Mutating a nanobody against a LysR-type helix-turn-helix protein

The target was an HTH lysR-type domain-containing protein from a Latescibacteria bacterium, or possibly one domain of that protein.

Target sequence: MRVKSKVWVELEGEPVLGDAKVRLLEEIDAKGSIKAAASALGMTYRGAWAKLRAMEERLGERLVERRAGGPSGGGSTLTPLARELVRRYKAFREGINEYVDRRFEEFFYR

The starting binder was a 112-residue nanobody (VHH), numbered here sequentially along the chain.

Starting sequence: EVQLVESGGGLVQAGGSLRLSCVASGIIISKTSMAWYRQPPGNERDWVATISPKFTLSADSVKGRFTVSRDNAKNTLYLQMNSLEPEDTATYYCWDGNNQIWGQGTLVTVSS

Folding the sequences together gives this model.
């Protein structure tokens, strides 16, 4: 028997960050495009764009902006706010699954 | 036309305080995502704090020492800087995130 845990962050009762949302932002940053990030995550382009737009609407902030003139031409990059939100979410998230797993073993198998 | 004019910079001793102002025109700051950035000498611009209609967030390096606020009646953004350290020496810029417009900057120098 194994436990799973799910964590997300809300603003005014709406989800704004979570594991999947943050992974999308990370892939956009790594790939330099929303389309390439969507492909890497097994999402449609429209699905990735809709998720991004929903996050931006709920936050009231842009998370992705057009990158001017890179080695491969124009593309997409994270805004400074988005980078900080990703960094903070990942730091907050660290170790939570391991803690939950230890608690489950302690109380279910003892 | 959107214009942002920073003021309040200067020379201050370590441990001191300054309040920076950014007077905005051509926008309504209560409905705009506004931010402070700083550029230390010879370095890239670093994010300091964001104030939006929905939330406020500050960089870890200034948390507890700097407070971003605004006066909607004066259409003015503020950065209250307390417990200043030499590492806070930089040119401070006001940023309109919606229109992607920078102010001209105001220099803050913190001496030991």
């Amino acid at each position: 028997m194994r436990v799973k845990s799910k964590v997300w962050v809300e603003l005014e009762g709406e989800p704004v960050l979570g594991d999947a949302k943050v992974r999308l932002l990370e892939e956009i940053d790594a790939k330099g495009s929303i389309k390439a990030a969507a492909s890497a995550l097994g999402m449609t382009y429209r699905g990735a764009w809709a998720k991004l737009r929903a996050m931006e609407e709920r936050l009231g902030e842009r998370l992705v902006e057009r990158r001017a003139g890179g080695p491969s031409g124009g593309g997409s990059t994270l805004t400074p706010l988005a980078r900080e939100l990703v960094r903070r979410y990942k730091a907050f998230r660290e170790g939570i699954n391991e803690y939950v797993d230890r608690r489950f073993e302690e109380f279910f198998y003892r | 036309e959107v214009q942002l004019v920073e003021s309040g910079g200067g020379l201050v001793q370590a441990g001191g305080s300054l309040r920076l102002s950014c007077v905005a025109s051509g926008i309504i700051i209560s409905k705009t995502s506004m931010a402070w950035y700083r550029q230390p000498p010879g370095n890239e611009r670093d994010w300091v704090a964001t104030i939006s209609p929905k939330f406020t967030l500050s960089a870890d390096s200034v948390k507890g020492r700097f407070t971003v606020s605004r006066d909607n009646a004066k259409n003015t953004l503020y950065l209250q800087m307390n417990s200043l350290e030499p590492e806070d020496t930089a040119t401070y810029y006001c940023w309109d995130g919606n229109n992607q417009i920078w102010g001209q900057g105001t220099l803050v120098t913190v001496s030991s």

The site on the target comprised a helix end and adjoining loop (Glu57 to Arg62), another helix (Pro80, Leu81, Glu84, Leu85, Arg87 and Arg88), and nearby Leu11 and Glu12. The nanobody met it through CDR1, CDR2 and part of its framework.

All structures and binding outcomes below were computed, and none was tested by experiment. Each variant was built on, and compared with, the best design so far, called the template.

1. With L57I, predicted binding stayed where it was. Leu57, in the binder's CDR2, had rested against target Arg88, while isoleucine also reached Leu81, Glu84 and Leu85 on the same helix. Spreading a similar hydrophobic side chain over more residues brought no evident advantage, so the starting design remained the template.

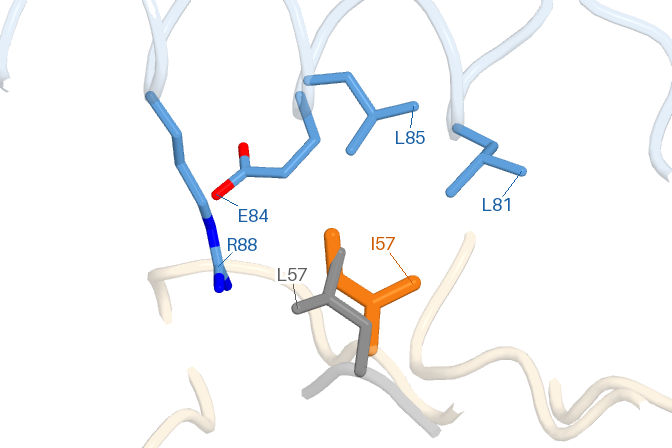
L57I beside target Leu81, Glu84, Leu85 and Arg88, with the old side chain in gray, the new one in orange and target residues in blue. The close-ups each come from a single predicted structure, whose polar contacts are dashed; the text goes by what most predictions agree on, which may be fewer bonds.

2. The variant combining S33G and S58E was judged equivalent to the template in predicted binding. In CDR1, glycine traded Ser33's hydrogen bond to target Glu61 for a backbone bond to target Gly60. Binder Met34 gained a backbone bond to Glu61, while binder Ser52 lost its bond. CDR2 position 58 still held target Arg88 through its backbone. Gains and losses may have cancelled, and neither mutation was kept.

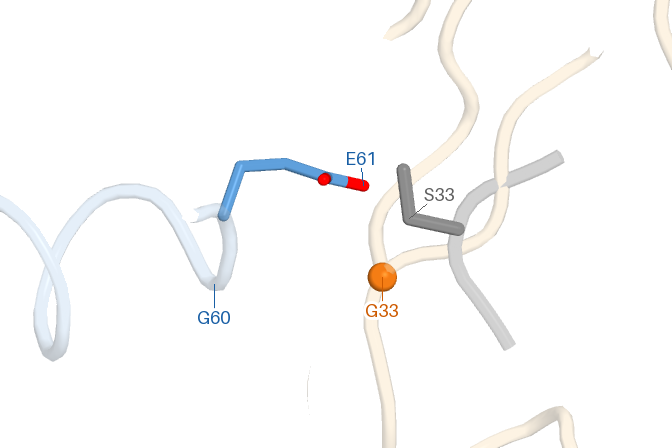
S33G with target Gly60 and Glu61.

3. Relative to the template, T50Q made the nanobody a better predicted binder. Thr50 in CDR2 had only grazed target Glu61. The longer glutamine hydrogen-bonded to it and lay against both it and target Leu81, suggesting that an amide with enough reach suited this partly acidic, partly hydrophobic spot. Binder Leu57 also gained contact with target Leu81 and Leu85. This variant became the template.

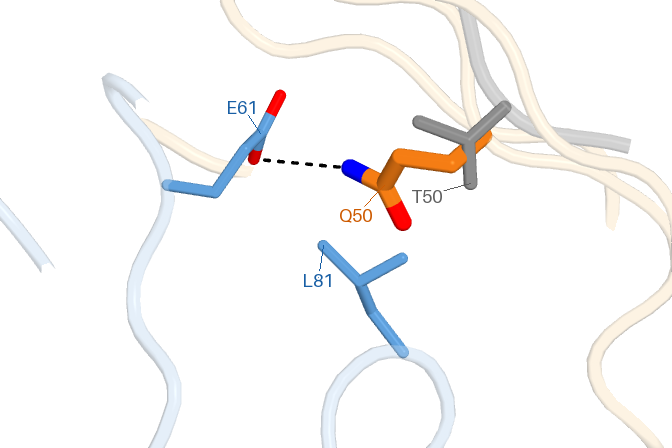
T50Q with target Glu61 and Leu81.

4. When it came to F55R, predicted binding became far worse. The ring of CDR2 Phe55 had nestled against target Leu59, Glu61 and Leu81, whereas the arginine variant could not be placed reliably on the target. A flexible, charged side chain probably fitted poorly between the leucines, even with a glutamate nearby. Phe55 stayed.

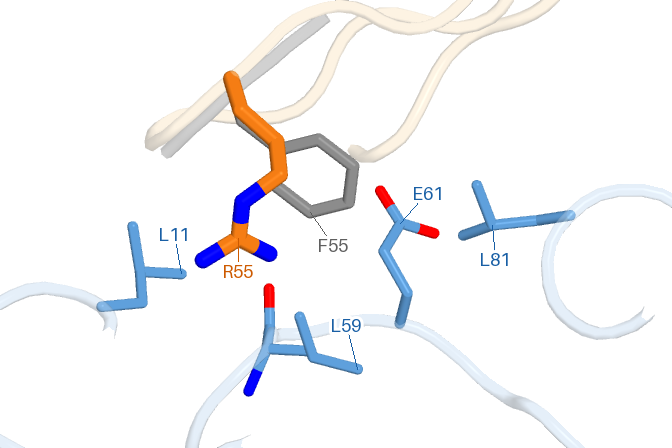
F55R laid onto the template's pose, with target Leu11, Leu59, Glu61 and Leu81.

5. The S33A variant was predicted to bind worse than the template. Alanine lacks the hydroxyl through which CDR1 Ser33 had bonded to target Glu61, and it merely brushed that residue and target Gly60. Some packing against the target's helix also disappeared. The missing hydrogen bond was the likeliest cause, and serine was retained.

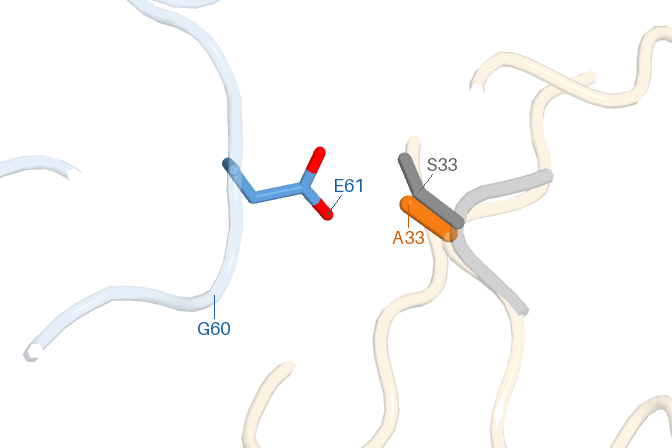
S33A with target Gly60 and Glu61.

6. Compared with the template, K54R gave an equivalent binder in the model. Both CDR2 side chains lay against target Leu11 and hydrogen-bonded to the backbone of target Arg58. Arginine turned a simple contact with target Glu12 into a salt bridge, but such pairs can add little when water competes for the charges. Lys54 was kept.

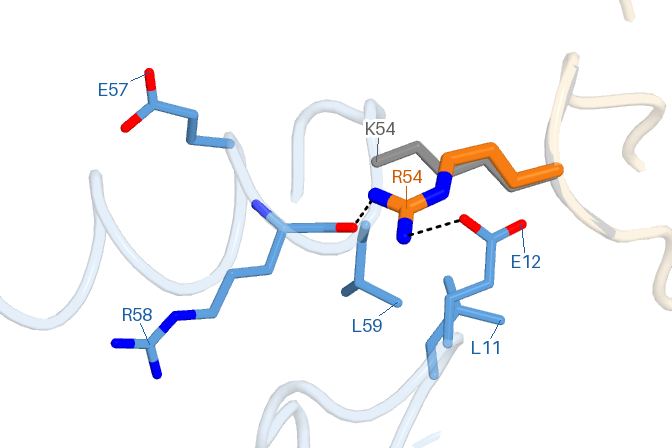
K54R with target Leu11, Glu12, Glu57, Arg58 and Leu59.

7. Q100N left predicted binding about the same. Gln100, in CDR3, had only skimmed target Arg62, and the shorter asparagine made no lasting contact with the target. The position appeared too peripheral for this shortening to matter, and the template was unchanged.

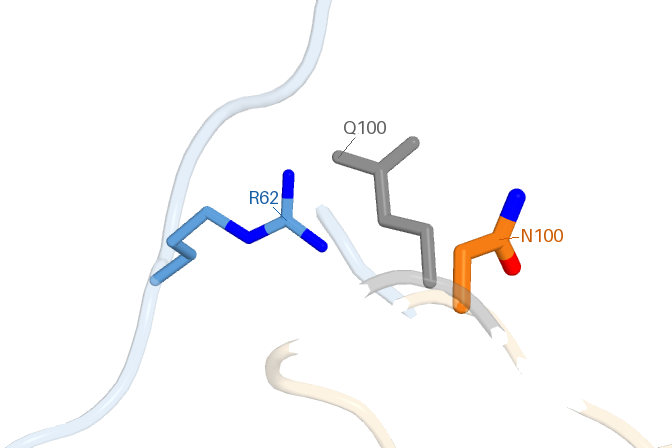
Q100N with target Arg62.

8. The variant carrying S52I and S58Y was judged far worse in predicted binding. In the template's CDR2, Ser52 had hydrogen-bonded to target Glu61, and the backbone of Ser58 to target Arg88. The variant had no dependable bound arrangement. Isoleucine could not supply serine's side-chain bond, and tyrosine may have been too bulky, but their effects could not be separated. Both were discarded.

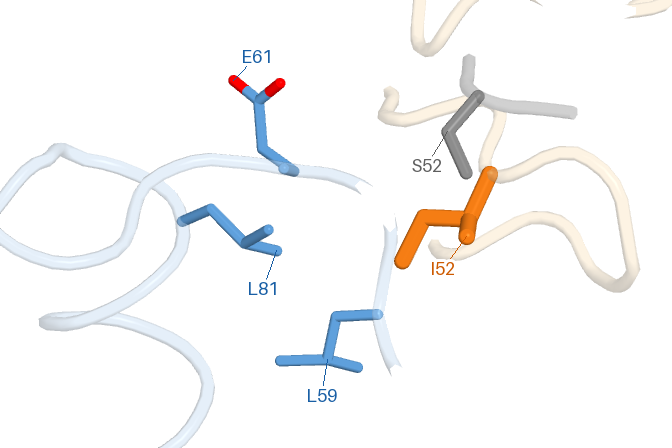
S52I with target Leu59, Glu61 and Leu81.

9. Against the template, L57F produced a binder of similar predicted strength. Phenylalanine covered the target residues that leucine by then touched: Leu81, Glu84, Leu85 and Arg88. This face of the helix seemed to accept a larger hydrophobic group without rewarding it, so leucine stayed.

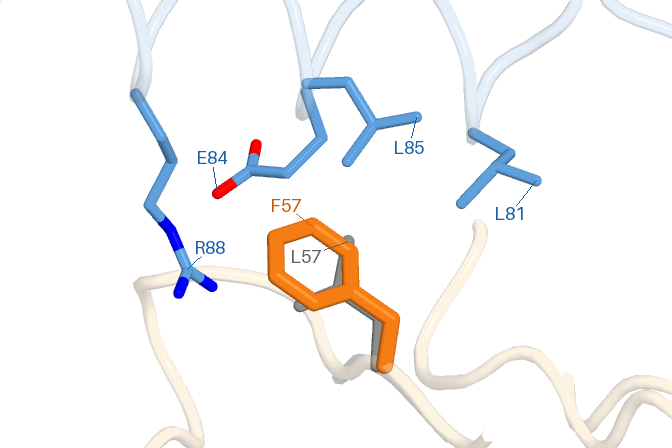
L57F with target Leu81, Glu84, Leu85 and Arg88.

10. With S33G and Q50T together, predicted binding fell sharply. Binder Ser33 and Gln50 had each hydrogen-bonded to target Glu61, which glycine and threonine hardly reached. Binder Ser52 lost its bond as well, and the backbone bonds gained in variant 2 did not appear. Stripping this carboxylate of its partners plausibly explained the drop, and the pair was rejected.

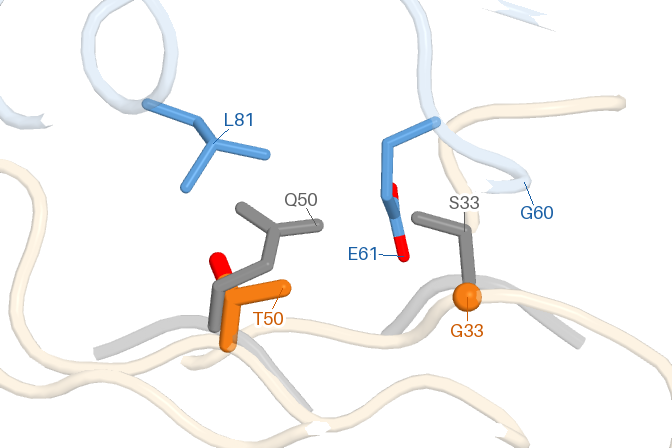
Q50T and S33G with target Gly60, Glu61 and Leu81.

11. The S52N variant was rated above the template in predicted binding. Asparagine preserved serine's hydrogen bond and packing with target Glu61, and added a bond to the backbone of target Leu59. Its amide can donate more hydrogen bonds than a hydroxyl, which probably helped it secure the loop. Binder Phe55 also gained contact with target Leu11, although framework Asp60 lost its salt bridge to target Arg87. This variant became the template.

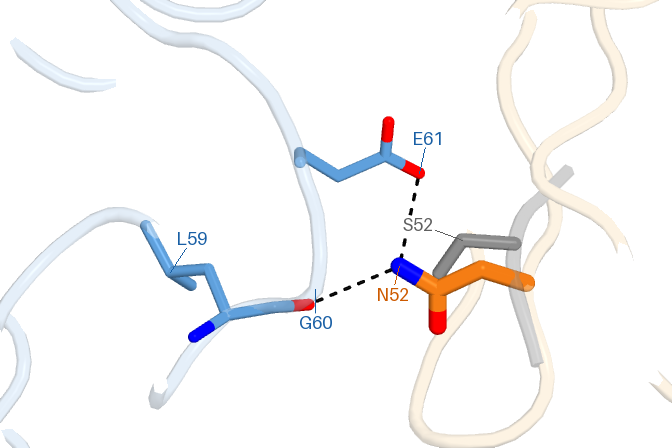
S52N with target Leu59, Gly60 and Glu61.

12. Relative to the template, L57I with S58E made a better predicted binder. Isoleucine touched target Leu81 and Arg88 but gave up Glu84 and Leu85. Glutamate kept the backbone bond to Arg88, and binder Asp60 regained its salt bridge with target Arg87. Added negative charge may have suited these arginines, though the new glutamate formed no salt bridge itself. The contacts did not clearly explain the gain, and neither mutation was tested alone on this template. Both were carried forward.

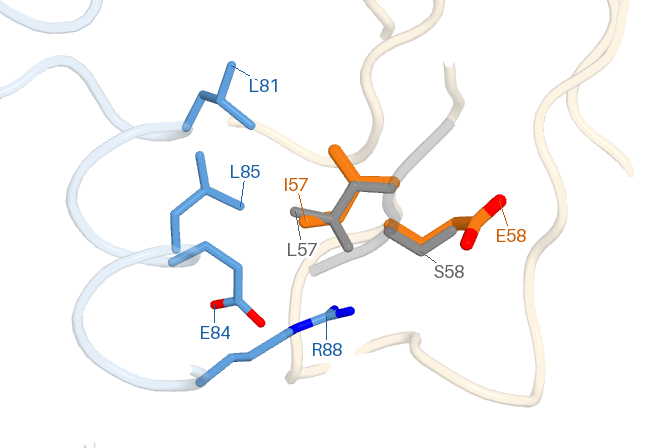
L57I and S58E with target Leu81, Glu84, Leu85 and Arg88.

13. As for I29V combined with Q100R, predicted binding held level. CDR1 position 29 made no sustained contact with the target as either isoleucine or valine. In CDR3, arginine lost glutamine's faint touch on target Arg62. Both positions seemed to lie outside the working interface, and neither mutation was adopted.

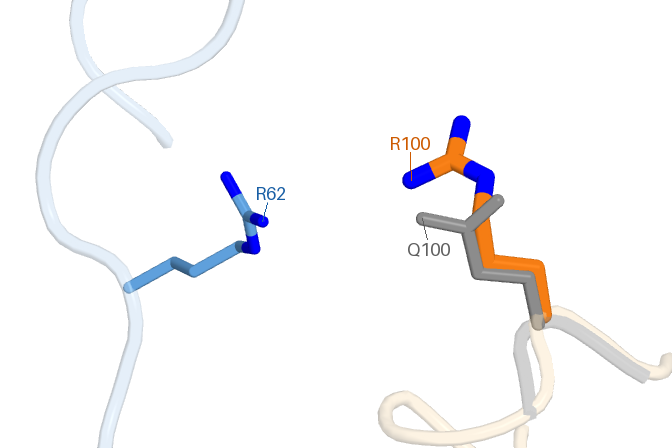
Q100R with target Arg62.

14. The I57N variant was predicted to bind far worse than the template. Binder Ile57 had leaned on target Leu81 and Arg88, but with asparagine no convincing complex emerged. Since leucine, isoleucine and phenylalanine had all been accommodated here, the position probably needed a nonpolar surface that a small amide could not offer. Isoleucine was retained.

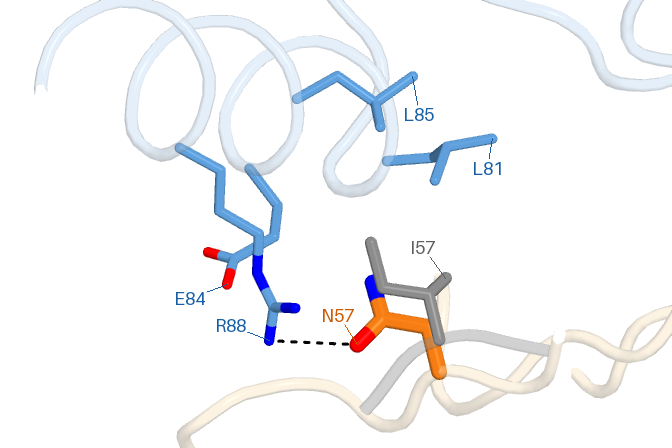
I57N with target Leu81, Glu84, Leu85 and Arg88.

15. Compared with the template, I57F with A59Y gave a poorer predicted binder. Phenylalanine added target Glu84 and Leu85 to isoleucine's contacts. Further along CDR2, Ala59 had lightly touched target Glu84 and Arg88, whereas tyrosine pressed against Glu84. Wider contact therefore did not help, and the contacts left the decline unexplained. Phenylalanine's tolerance in variant 9 cast some suspicion on tyrosine, but that was a different template. Neither mutation was kept.

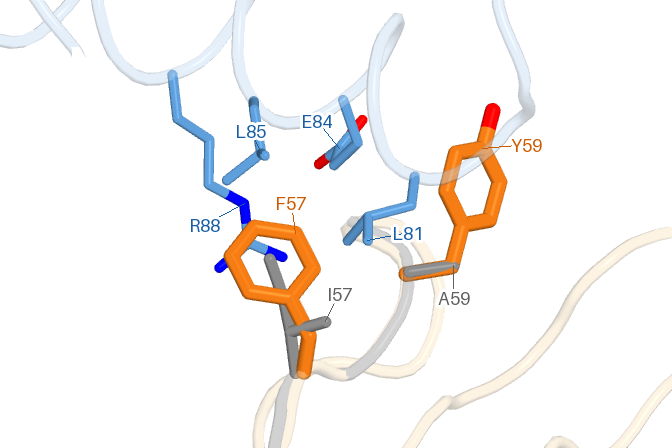
I57F and A59Y with target Leu81, Glu84, Leu85 and Arg88.

16. With N52S and I57L, predicted binding got worse. Serine still bonded to target Glu61 but lost asparagine's bond to the backbone of target Leu59. Leucine kept target Leu81 and Arg88 and added Glu84. The decline agreed with the benefit of asparagine in variant 11, although leucine may also have contributed. The template stood.

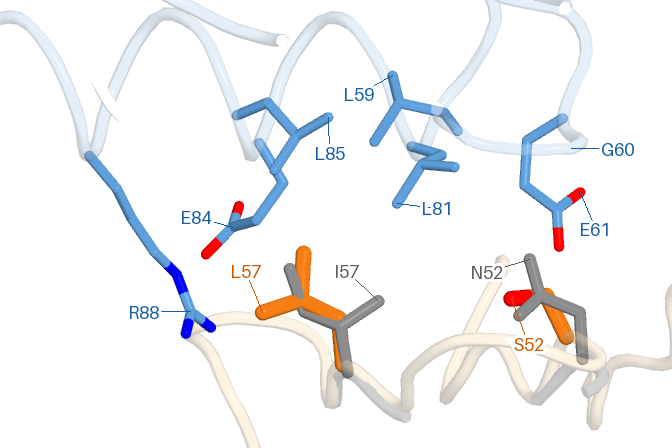
I57L and N52S with target Leu59, Gly60, Glu61, Leu81, Glu84, Leu85 and Arg88.

17. The I29V variant was judged equivalent to the template in predicted binding. Neither side chain engaged the target steadily from this CDR1 position, so removing a methyl group presumably left the interface undisturbed, consistent with variant 13. It was not adopted.

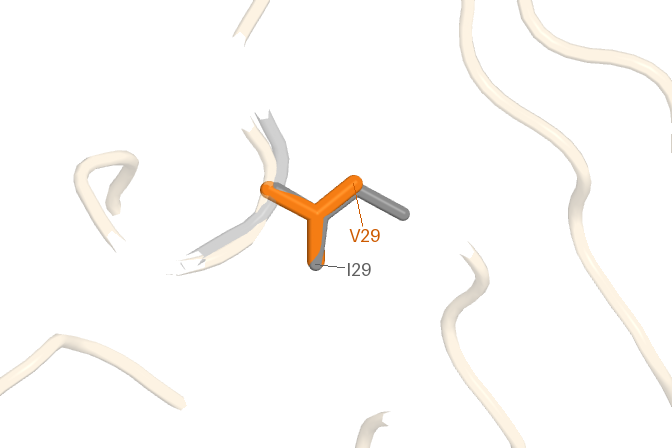
I29V, with no target residue close enough to be drawn.

The best design overall was variant 12, carrying T50Q, S52N, L57I and S58E, all in CDR2. It was predicted to bind far better than the starting nanobody, although confidence in its modelled interface was only moderate.

Final sequence: EVQLVESGGGLVQAGGSLRLSCVASGIIISKTSMAWYRQPPGNERDWVAQINPKFTIEADSVKGRFTVSRDNAKNTLYLQMNSLEPEDTATYYCWDGNNQIWGQGTLVTVSS

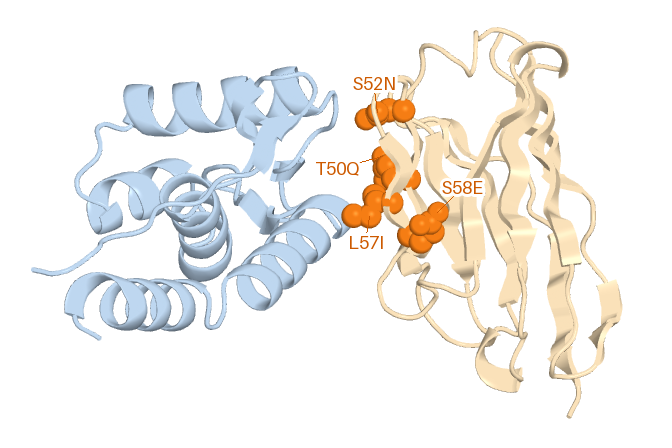
The final complex, with the target in pale blue, the binder in pale orange and side chains that differ from the start as orange spheres.

For this target, the predictions favored surrounding its Glu61 with hydrogen-bond donors: serine at binder position 33, glutamine at 50 and asparagine at 52, the last also reaching the backbone of target Leu59. Beside that polar cluster, they favored hydrophobic cover for target Leu81 and its neighbors, supplied by binder Phe55 and a nonpolar residue at 57, with isoleucine in the best design. Framework Trp47 added to this cover but was never varied.

Around the edges, either lysine or arginine served at binder position 54. Binder Glu58 held target Arg88 through its backbone, though its side chain's value was never isolated, and binder Asp60 paired with target Arg87. The substitutions tried at binder positions 29 and 100 made little difference.

The predictions argued against removing the donors around target Glu61, putting arginine at binder position 55 or putting asparagine at 57. Tyrosine at binder position 58 or 59 was also suspect, though each appeared only alongside another mutation. Overall, they favored well-placed hydrogen bonds next to an intact hydrophobic patch, while extra bulk or an additional salt bridge did not by itself improve predicted binding.